The target is an energy-coupling factor ABC transporter ATP-binding protein from Desulfovibrionaceae.

Target sequence: MSYPIFSLRDINFVYPGGNEVLKSVNFDLHCGEKVAFTGHNGSGKTTILHIIMGLLTPTSGQVLFKNSEMKSEKDFRELRKCVGLLFQQADDQLFCPTVIEDVAFGPLNLGKNPDEAREISKKILCLLGLSGYEERVTYRLSGGEKKLVSLATVLAMQPEALVLDEPTNDLDPSMRDRLADILCSLDVAMLVVSHDLNFLKKVTDVEYSCCHGIVQKGASVFTADNSCLNCKL

Starting nanobody, numbered sequentially along the chain, as is the target: EVQLVESGGGLVQPGGSLRLSCAASGYTYSFDAMGWYRQAPGKGREFVAAILENGGTAYADSVKGRFTISRDNSKNTVYLQMNSLRAEDTAVYYCAAGLLGSSRFQYWGQGTQVTVSS

Co-folded model of the target and the binder:
Amino acid sequence: MSYPIFSLRDINFVYPGGNEVLKSVNFDLHCGEKVAFTGHNGSGKTTILHIIMGLLTPTSGQVLFKNSEMKSEKDFRELRKCVGLLFQQADDQLFCPTVIEDVAFGPLNLGKNPDEAREISKKILCLLGLSGYEERVTYRLSGGEKKLVSLATVLAMQPEALVLDEPTNDLDPSMRDRLADILCSLDVAMLVVSHDLNFLKKVTDVEYSCCHGIVQKGASVFTADNSCLNCKL
Amino acid sequence: EVQLVESGGGLVQPGGSLRLSCAASGYTYSFDAMGWYRQAPGKGREFVAAILENGGTAYADSVKGRFTISRDNSKNTVYLQMNSLRAEDTAVYYCAAGLLGSSRFQYWGQGTQVTVSS
Repeated sequence: MSYPIFSLRDINFVYPGGNEVLKSVNFDLHCGEKVAFTGHNGSGKTTILHIIMGLLTPTSGQVLFKNSEMKSEKDFRELRKCVGLLFQQADDQLFCPTVIEDVAFGPLNLGKNPDEAREISKKILCLLGLSGYEERVTYRLSGGEKKLVSLATVLAMQPEALVLDEPTNDLDPSMRDRLADILCSLDVAMLVVSHDLNFLKKVTDVEYSCCHGIVQKGASVFTADNSCLNCKL
Repeated sequence: EVQLVESGGGLVQPGGSLRLSCAASGYTYSFDAMGWYRQAPGKGREFVAAILENGGTAYADSVKGRFTISRDNSKNTVYLQMNSLRAEDTAVYYCAAGLLGSSRFQYWGQGTQVTVSS
């Protein structure tokens, strides 16, 4: 029996102004699990991902990493060495002007020397089918290419878990299929937020639904009047 | 709450100089990366320059040799010295800051206008 890599315990979140976004969320991600988060836009999915990474502080509740409560920014800085986040938008926000510089950012910040960081980066680019992209200018890449480079920046850190926010946005069908094959081949735990149900079916084994801030195992169930049965509890 | 506030924008003649500053508040550690982006009217956001916590820098080809990025980690502040300004440098300039573990910058300023005009 393995410990959860991370856990959410009774997470509540209210934006300033009183808008309640998350309602007593509980969730565990275990080693080797590939989990889908589904639900309507505005259901709280992205908020959950940002809370996991310590980019937003929950109103109440706890984030645990390897059974330790995350109490401070120092704790989240350690979590971020092991858990990688792929943001929803792929365009124009990569750290560095060339692909190799951007992918090497993580290894360099983890203490690798420049030669080691470059070698790790080349291996990850090869894994993603991006051999020969090293010197390409990041802001001139297509949206799909930027997404794959963004995934490369996260993978270059050799994370224990990936947190993926709409990873198929802006991908053509061939790149989406390639991304699915890559993610299926990785021996890394994953939490995937997506509206692409075919992609989720290929990549993930377990589904959780998010509805009006409530997270439950299994897909959302709607009544004939479009009420979500999962939320009426 | 992390907030980034840009300053130093304004109107300048071609060939002139400006120095942009961006101060971060609400975060007690150094950011792993800070940078500058710009957006001209009707265009997408364009990378300008970035600087890592360890001092490594990167620049867009269009600004190399004219712009210099620097940072003061103790103040969580990033600077952009812009020399030899051209009409094409006219844009809103946005400050960005990022933490390790993510694929891109997480925090953005509201922008400061730079106008290069006779």

All structures and binding outcomes here are computed predictions, with no measurements behind them.

## S102G

The first swap, S102G, removes the side chain of a CDR3 serine that rests against target L85 and F87. The variant is predicted to bind more weakly than the starting design, which remains the current lead. Glycine only grazes those residues, and binder S103 and R104 lose hydrogen bonds to target L85 and Q93, respectively. Less packing and a floppier loop probably both contribute.

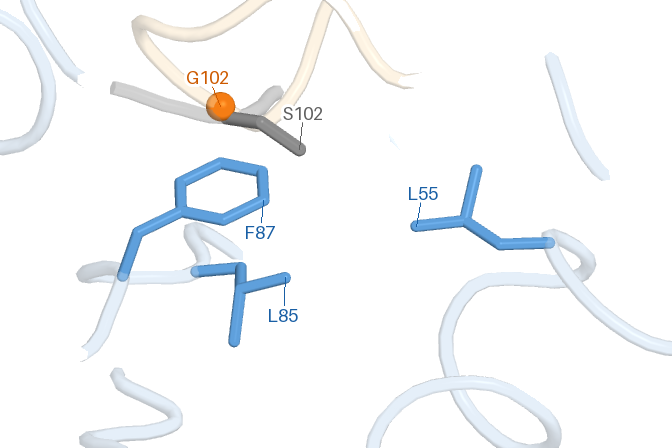
S102G beside target L55, L85 and F87, with the old side chain gray, the new one orange and target residues blue. Dashes in these pictures mark polar contacts in a single prediction; the description keeps to bonds found in a majority of the models.

## Y59F

Y59F takes the hydroxyl off a CDR2 tyrosine that just brushes target P97. Predicted binding is essentially unchanged, so the lead stays. Phenylalanine makes the same glancing contact, suggesting that the hydroxyl adds little.

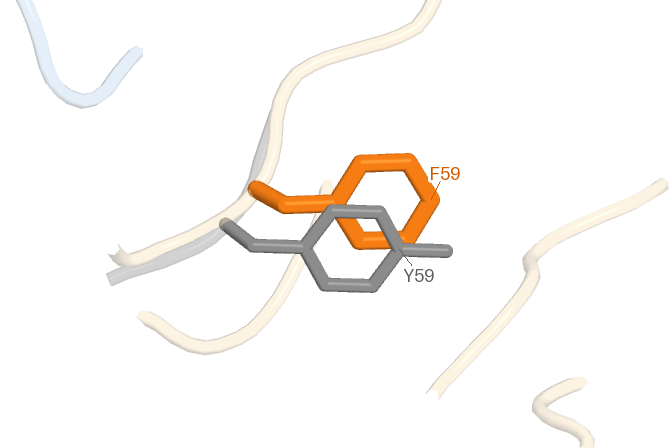
Y59F, with no target residue near enough to be drawn.

## R104K

In CDR3, R104 lies against target F87, Q89 and Q93, hydrogen-bonding to Q93 and the Q89 backbone. R104K keeps the charge on a smaller head group. This variant scores level with the current lead and is not adopted. Lysine retains the F87 contact and the backbone bond but lets go of Q93, so that interaction appears dispensable.

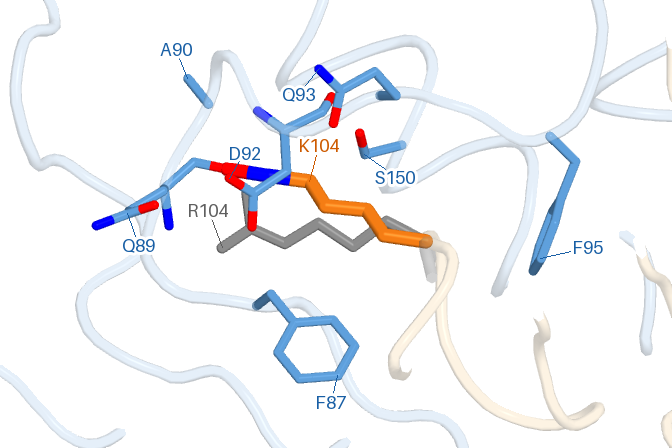
R104K among target F87, Q89, A90, D92, Q93, F95 and S150.

## Y107K

Y107K puts a flexible, charged side chain in place of a CDR3 aromatic that only skims target L55. The swap is predicted to destabilize the complex and is dropped. Lysine finds no lasting partner, and the nanobody shifts. Binder Y27 loses its hold on target E73 and R77, while binder Y29, S30 and Y37 pick up contacts. The tyrosine may support the loop conformation more than it engages the target.

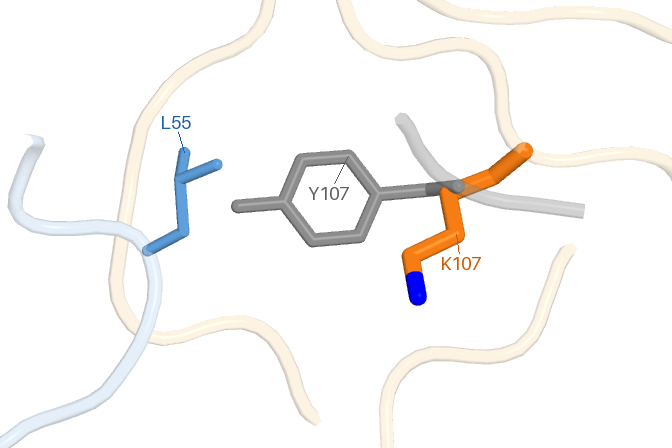
Y107K near target L55.

## Q106V

Binder Q106, in CDR3, leans on target L55 and F87, and Q106V makes it shorter and nonpolar. The prediction hardly moves, and glutamine stays. Valine reaches F87 but not L55, and the hydrogen bonds from binder S103 to target L85 and binder R104 to target Q93 disappear. Apparently these losses can be absorbed, and the amide is not essential.

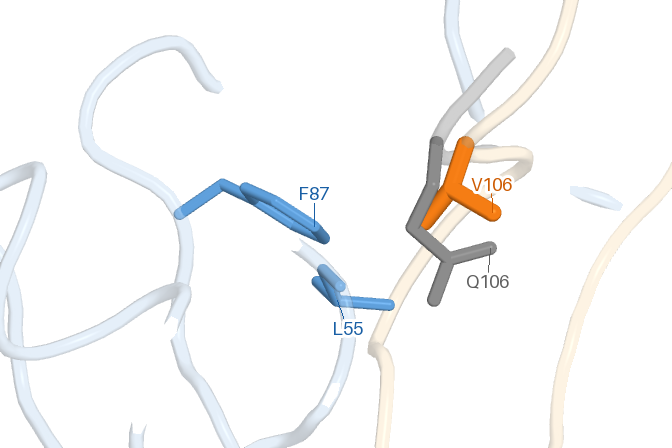
Q106V with target L55 and F87.

## A33V

A33V enlarges a CDR1 alanine that sits against target F95 and F105. The variant is neither a better nor a poorer predicted binder, so the lead is unchanged. Valine touches the same rings. Binder D32 gains a hydrogen bond to target N109, while binder A58 leaves target P97 and R104 loses its bond to Q93. There seems to be room for a little more bulk, but no net reward.

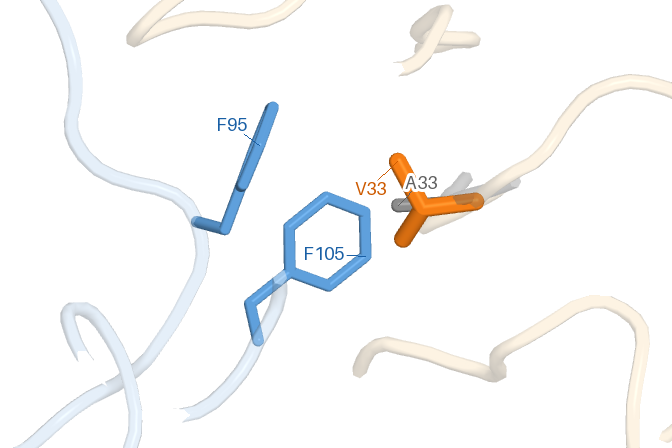
A33V against target F95 and F105.

## L100G

The CDR3 leucine L100 nestles against target G106, N109, L110 and M157, a largely nonpolar helical surface. L100G deletes that side chain. The variant scores below the current lead and is set aside. Glycine makes only faint contact with target R80 and M157, and its neighbor, binder G101, loses its backbone hydrogen bond to target L85. Some packing appears elsewhere, but the leucine probably provides a hydrophobic anchor that also positions the loop.

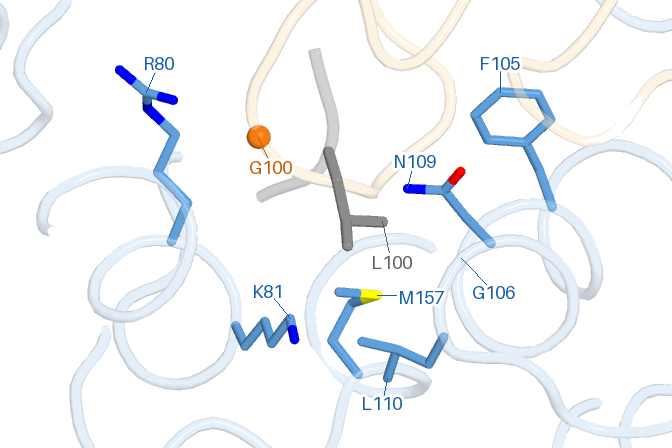
L100G with target R80, K81, F105, G106, N109, L110 and M157.

## L52M

In CDR2, L52 rests on the ring of target F105, and L52M offers a longer, more flexible hydrophobic chain. Predicted binding stays about where it was, and leucine is kept. Methionine covers the same ring, so the exact shape of this side chain seems to matter little.

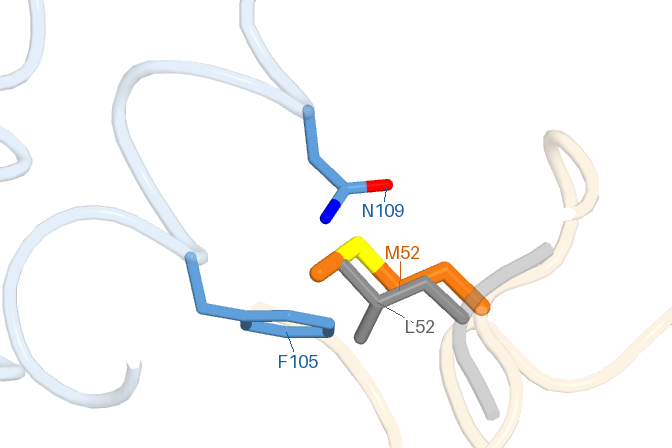
L52M beside target F105 and N109.

## L52H

L52H replaces that same leucine, still against target F105, with a polar aromatic ring. This variant scores on a par with the current lead and does not replace it. Histidine also lies against F105, although binder R104 comes away from target Q93. Since leucine, methionine and histidine all serve, the contact looks tolerant of both shape and some polarity.

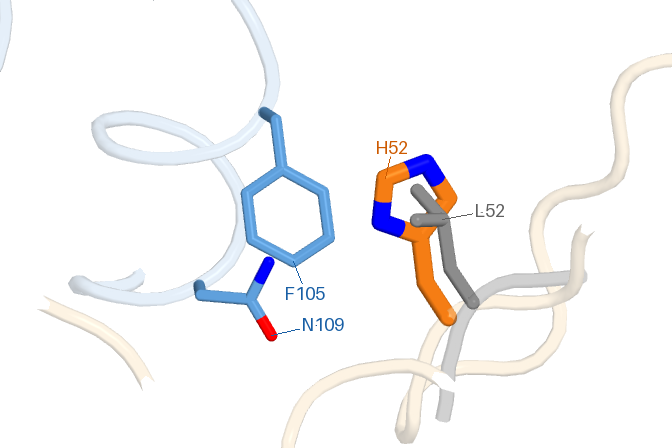
L52H beside target F105 and N109.

## Q106F

Q106F brings a large, rigid ring to the CDR3 position where glutamine meets target L55 and F87. The result is a poorer predicted binder, and the lead stands. No reliable binding arrangement emerges, so contacts cannot explain the loss. Given that valine is tolerated, excess bulk is a more plausible cause than loss of polarity.

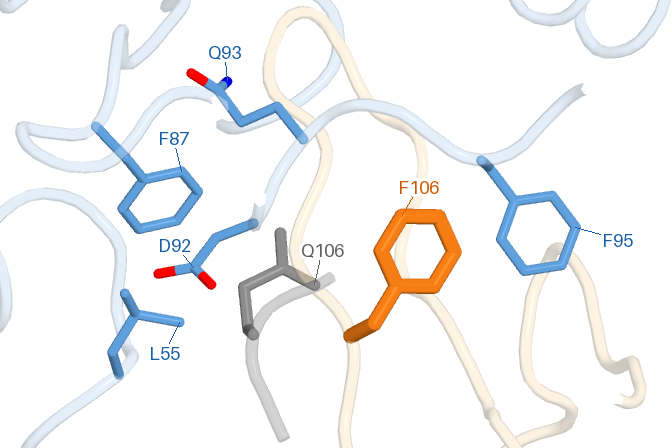
Q106F with target L55, F87, D92, Q93 and F95.

## S103G

In CDR3, S103 makes a backbone-to-backbone hydrogen bond with the target strand at L85 and sits against target S150. S103G strips its side chain. The swap is predicted to weaken binding and is not kept. Glycine no longer pairs with L85 and only brushes target D102, F105, T153 and M157, while binder Y29, Y37 and R104 each lose an interaction. Glycine could in principle make the same backbone bond, so added flexibility or lost side-chain packing is the likelier problem.

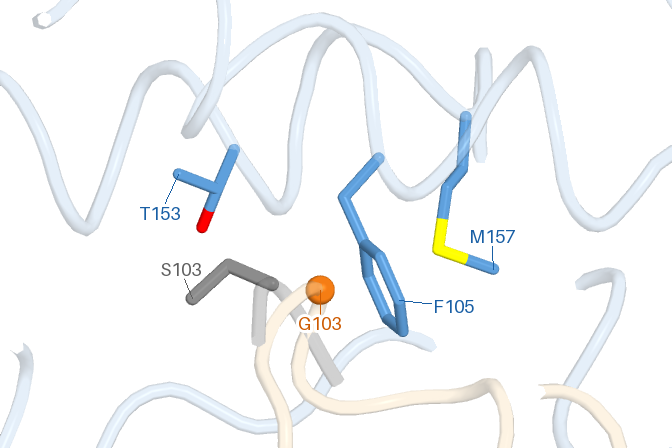
S103G near target F105, T153 and M157, with the old binder laid onto the new pose.

## L99Y

L99Y enlarges a CDR3 leucine that lies just within reach of target L55, E73, R77, R80 and F95. This variant is predicted to bind far more weakly and is discarded. The model gives no trustworthy placement for it, so any explanation is tentative. Light contacts on several sides may signal an enclosed space that cannot accommodate a tyrosine ring.

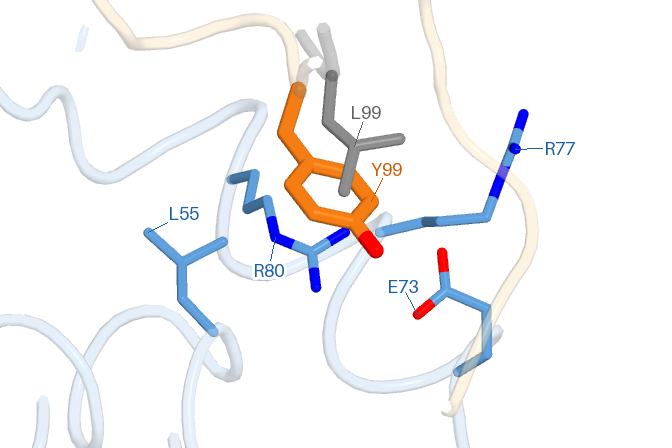
L99Y among target L55, E73, R77 and R80.

## A58Y

The small CDR2 residue A58 touches target P97, and A58Y puts a much larger side chain there. Predicted stability is much the same, so alanine remains. Tyrosine settles against target E101 instead, and binder S103 and R104 lose their hydrogen bonds to target L85 and Q93. The ring seems to trade one contact for another without net benefit.

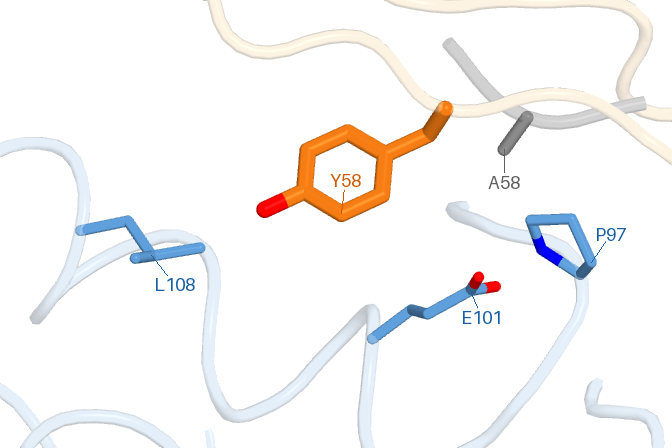
A58Y with target P97, E101 and L108.

## S102F

S102F returns to the CDR3 serine lying against target L85 and F87, this time with an aromatic ring. The variant is predicted to bind more tightly and becomes the current lead. Phenylalanine keeps those contacts and extends to target M53, L55 and R80. It probably fills a mostly hydrophobic recess that serine leaves largely empty, which also fits the weaker prediction for glycine.

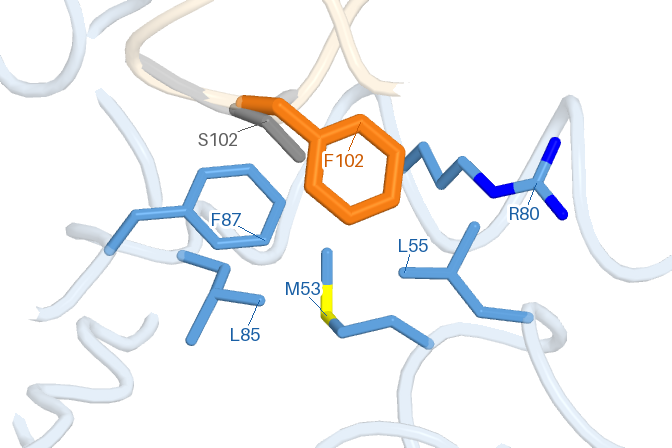
S102F among target M53, L55, R80, L85 and F87.

## Y27A

With F102 now in place, Y27A trims a CDR1 tyrosine that lies against target E73 and hydrogen-bonds to E73 and R77. The variant scores below the current lead, so Y27 is retained. Alanine makes no persistent contact, and binder Y29 comes off target K74 and R77. A new salt bridge from binder E53 to target R77 does not make up the difference. The two tyrosines probably work together to hold CDR1 on this charged helix.

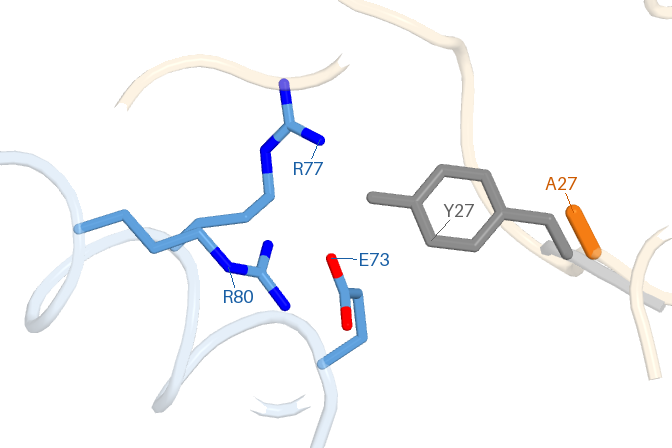
Y27A near target E73, R77 and R80.

## F102Y

F102Y adds a hydroxyl to the CDR3 ring lodged among target M53, L55, R80, L85 and F87. The swap is predicted to stabilize the complex and is carried forward. Tyrosine preserves that packing and adds hydrogen bonds to target R80 and the M53 backbone. Nearby, binder F105 gains contact with target L94, while binder Q106 leaves F87. The recess appears to have polar partners well placed for a hydroxyl at the ring's tip.

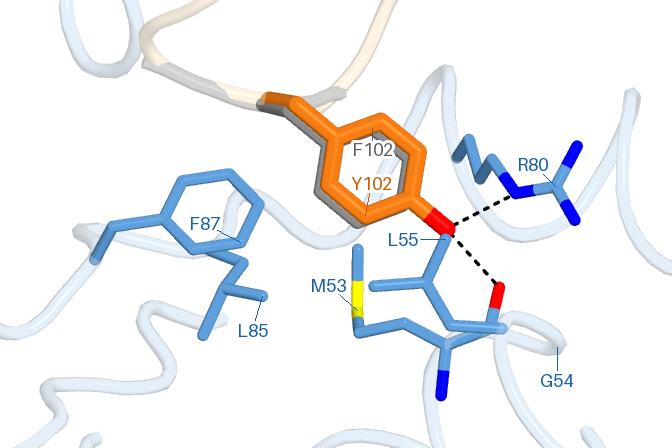
F102Y with target M53, G54, L55, R80, L85 and F87.

## What the target wants

The best design overall differs from the start only by S102Y, reached through phenylalanine. It is a far better predicted binder than the starting nanobody, though its modelled interface is only moderately confident.

Final sequence: EVQLVESGGGLVQPGGSLRLSCAASGYTYSFDAMGWYRQAPGKGREFVAAILENGGTAYADSVKGRFTISRDNSKNTVYLQMNSLRAEDTAVYYCAAGLLGYSRFQYWGQGTQVTVSS

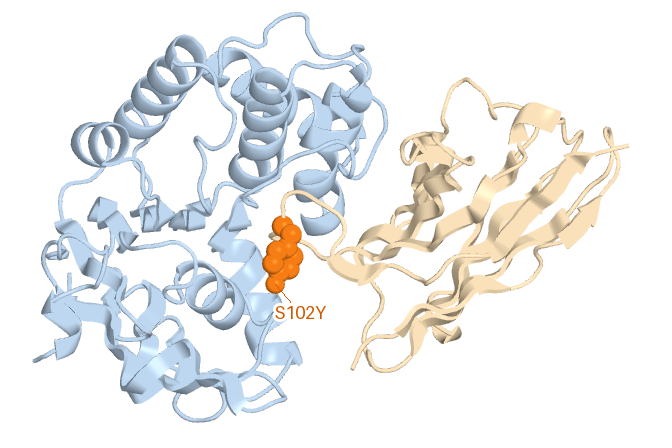
The whole final complex, with the target pale blue, the binder pale orange and the side chain that differs from the start as orange spheres.

The predictions favor an interface built around CDR3. Binder position 102 does best with an aromatic ring among target M53, L55, R80, L85 and F87, particularly tyrosine, which can also hydrogen-bond there. L100 supplies a hydrophobic side chain for the helical surface around target L110 and M157, while the backbones of binder G101 and S103 pair with the target strand at L85. In CDR1, tyrosine at 27 suits target E73 and R77, offering both packing and hydrogen bonds. Binder Y29, Y37 and F105 also make contacts, but their preferences are untested.

Binder positions 33, 52, 58, 59 and 104 tolerate the swaps tried without predicted gain, as does 106 with valine. The predictions argue against glycine at binder 100, 102 or 103, alanine at 27, lysine at 107, phenylalanine at 106 and, most strongly, tyrosine at 99. Added bulk is favored where there seems to be a recess to fill, and lightly contacting residues such as L99 and Y107 should not be assumed free to change.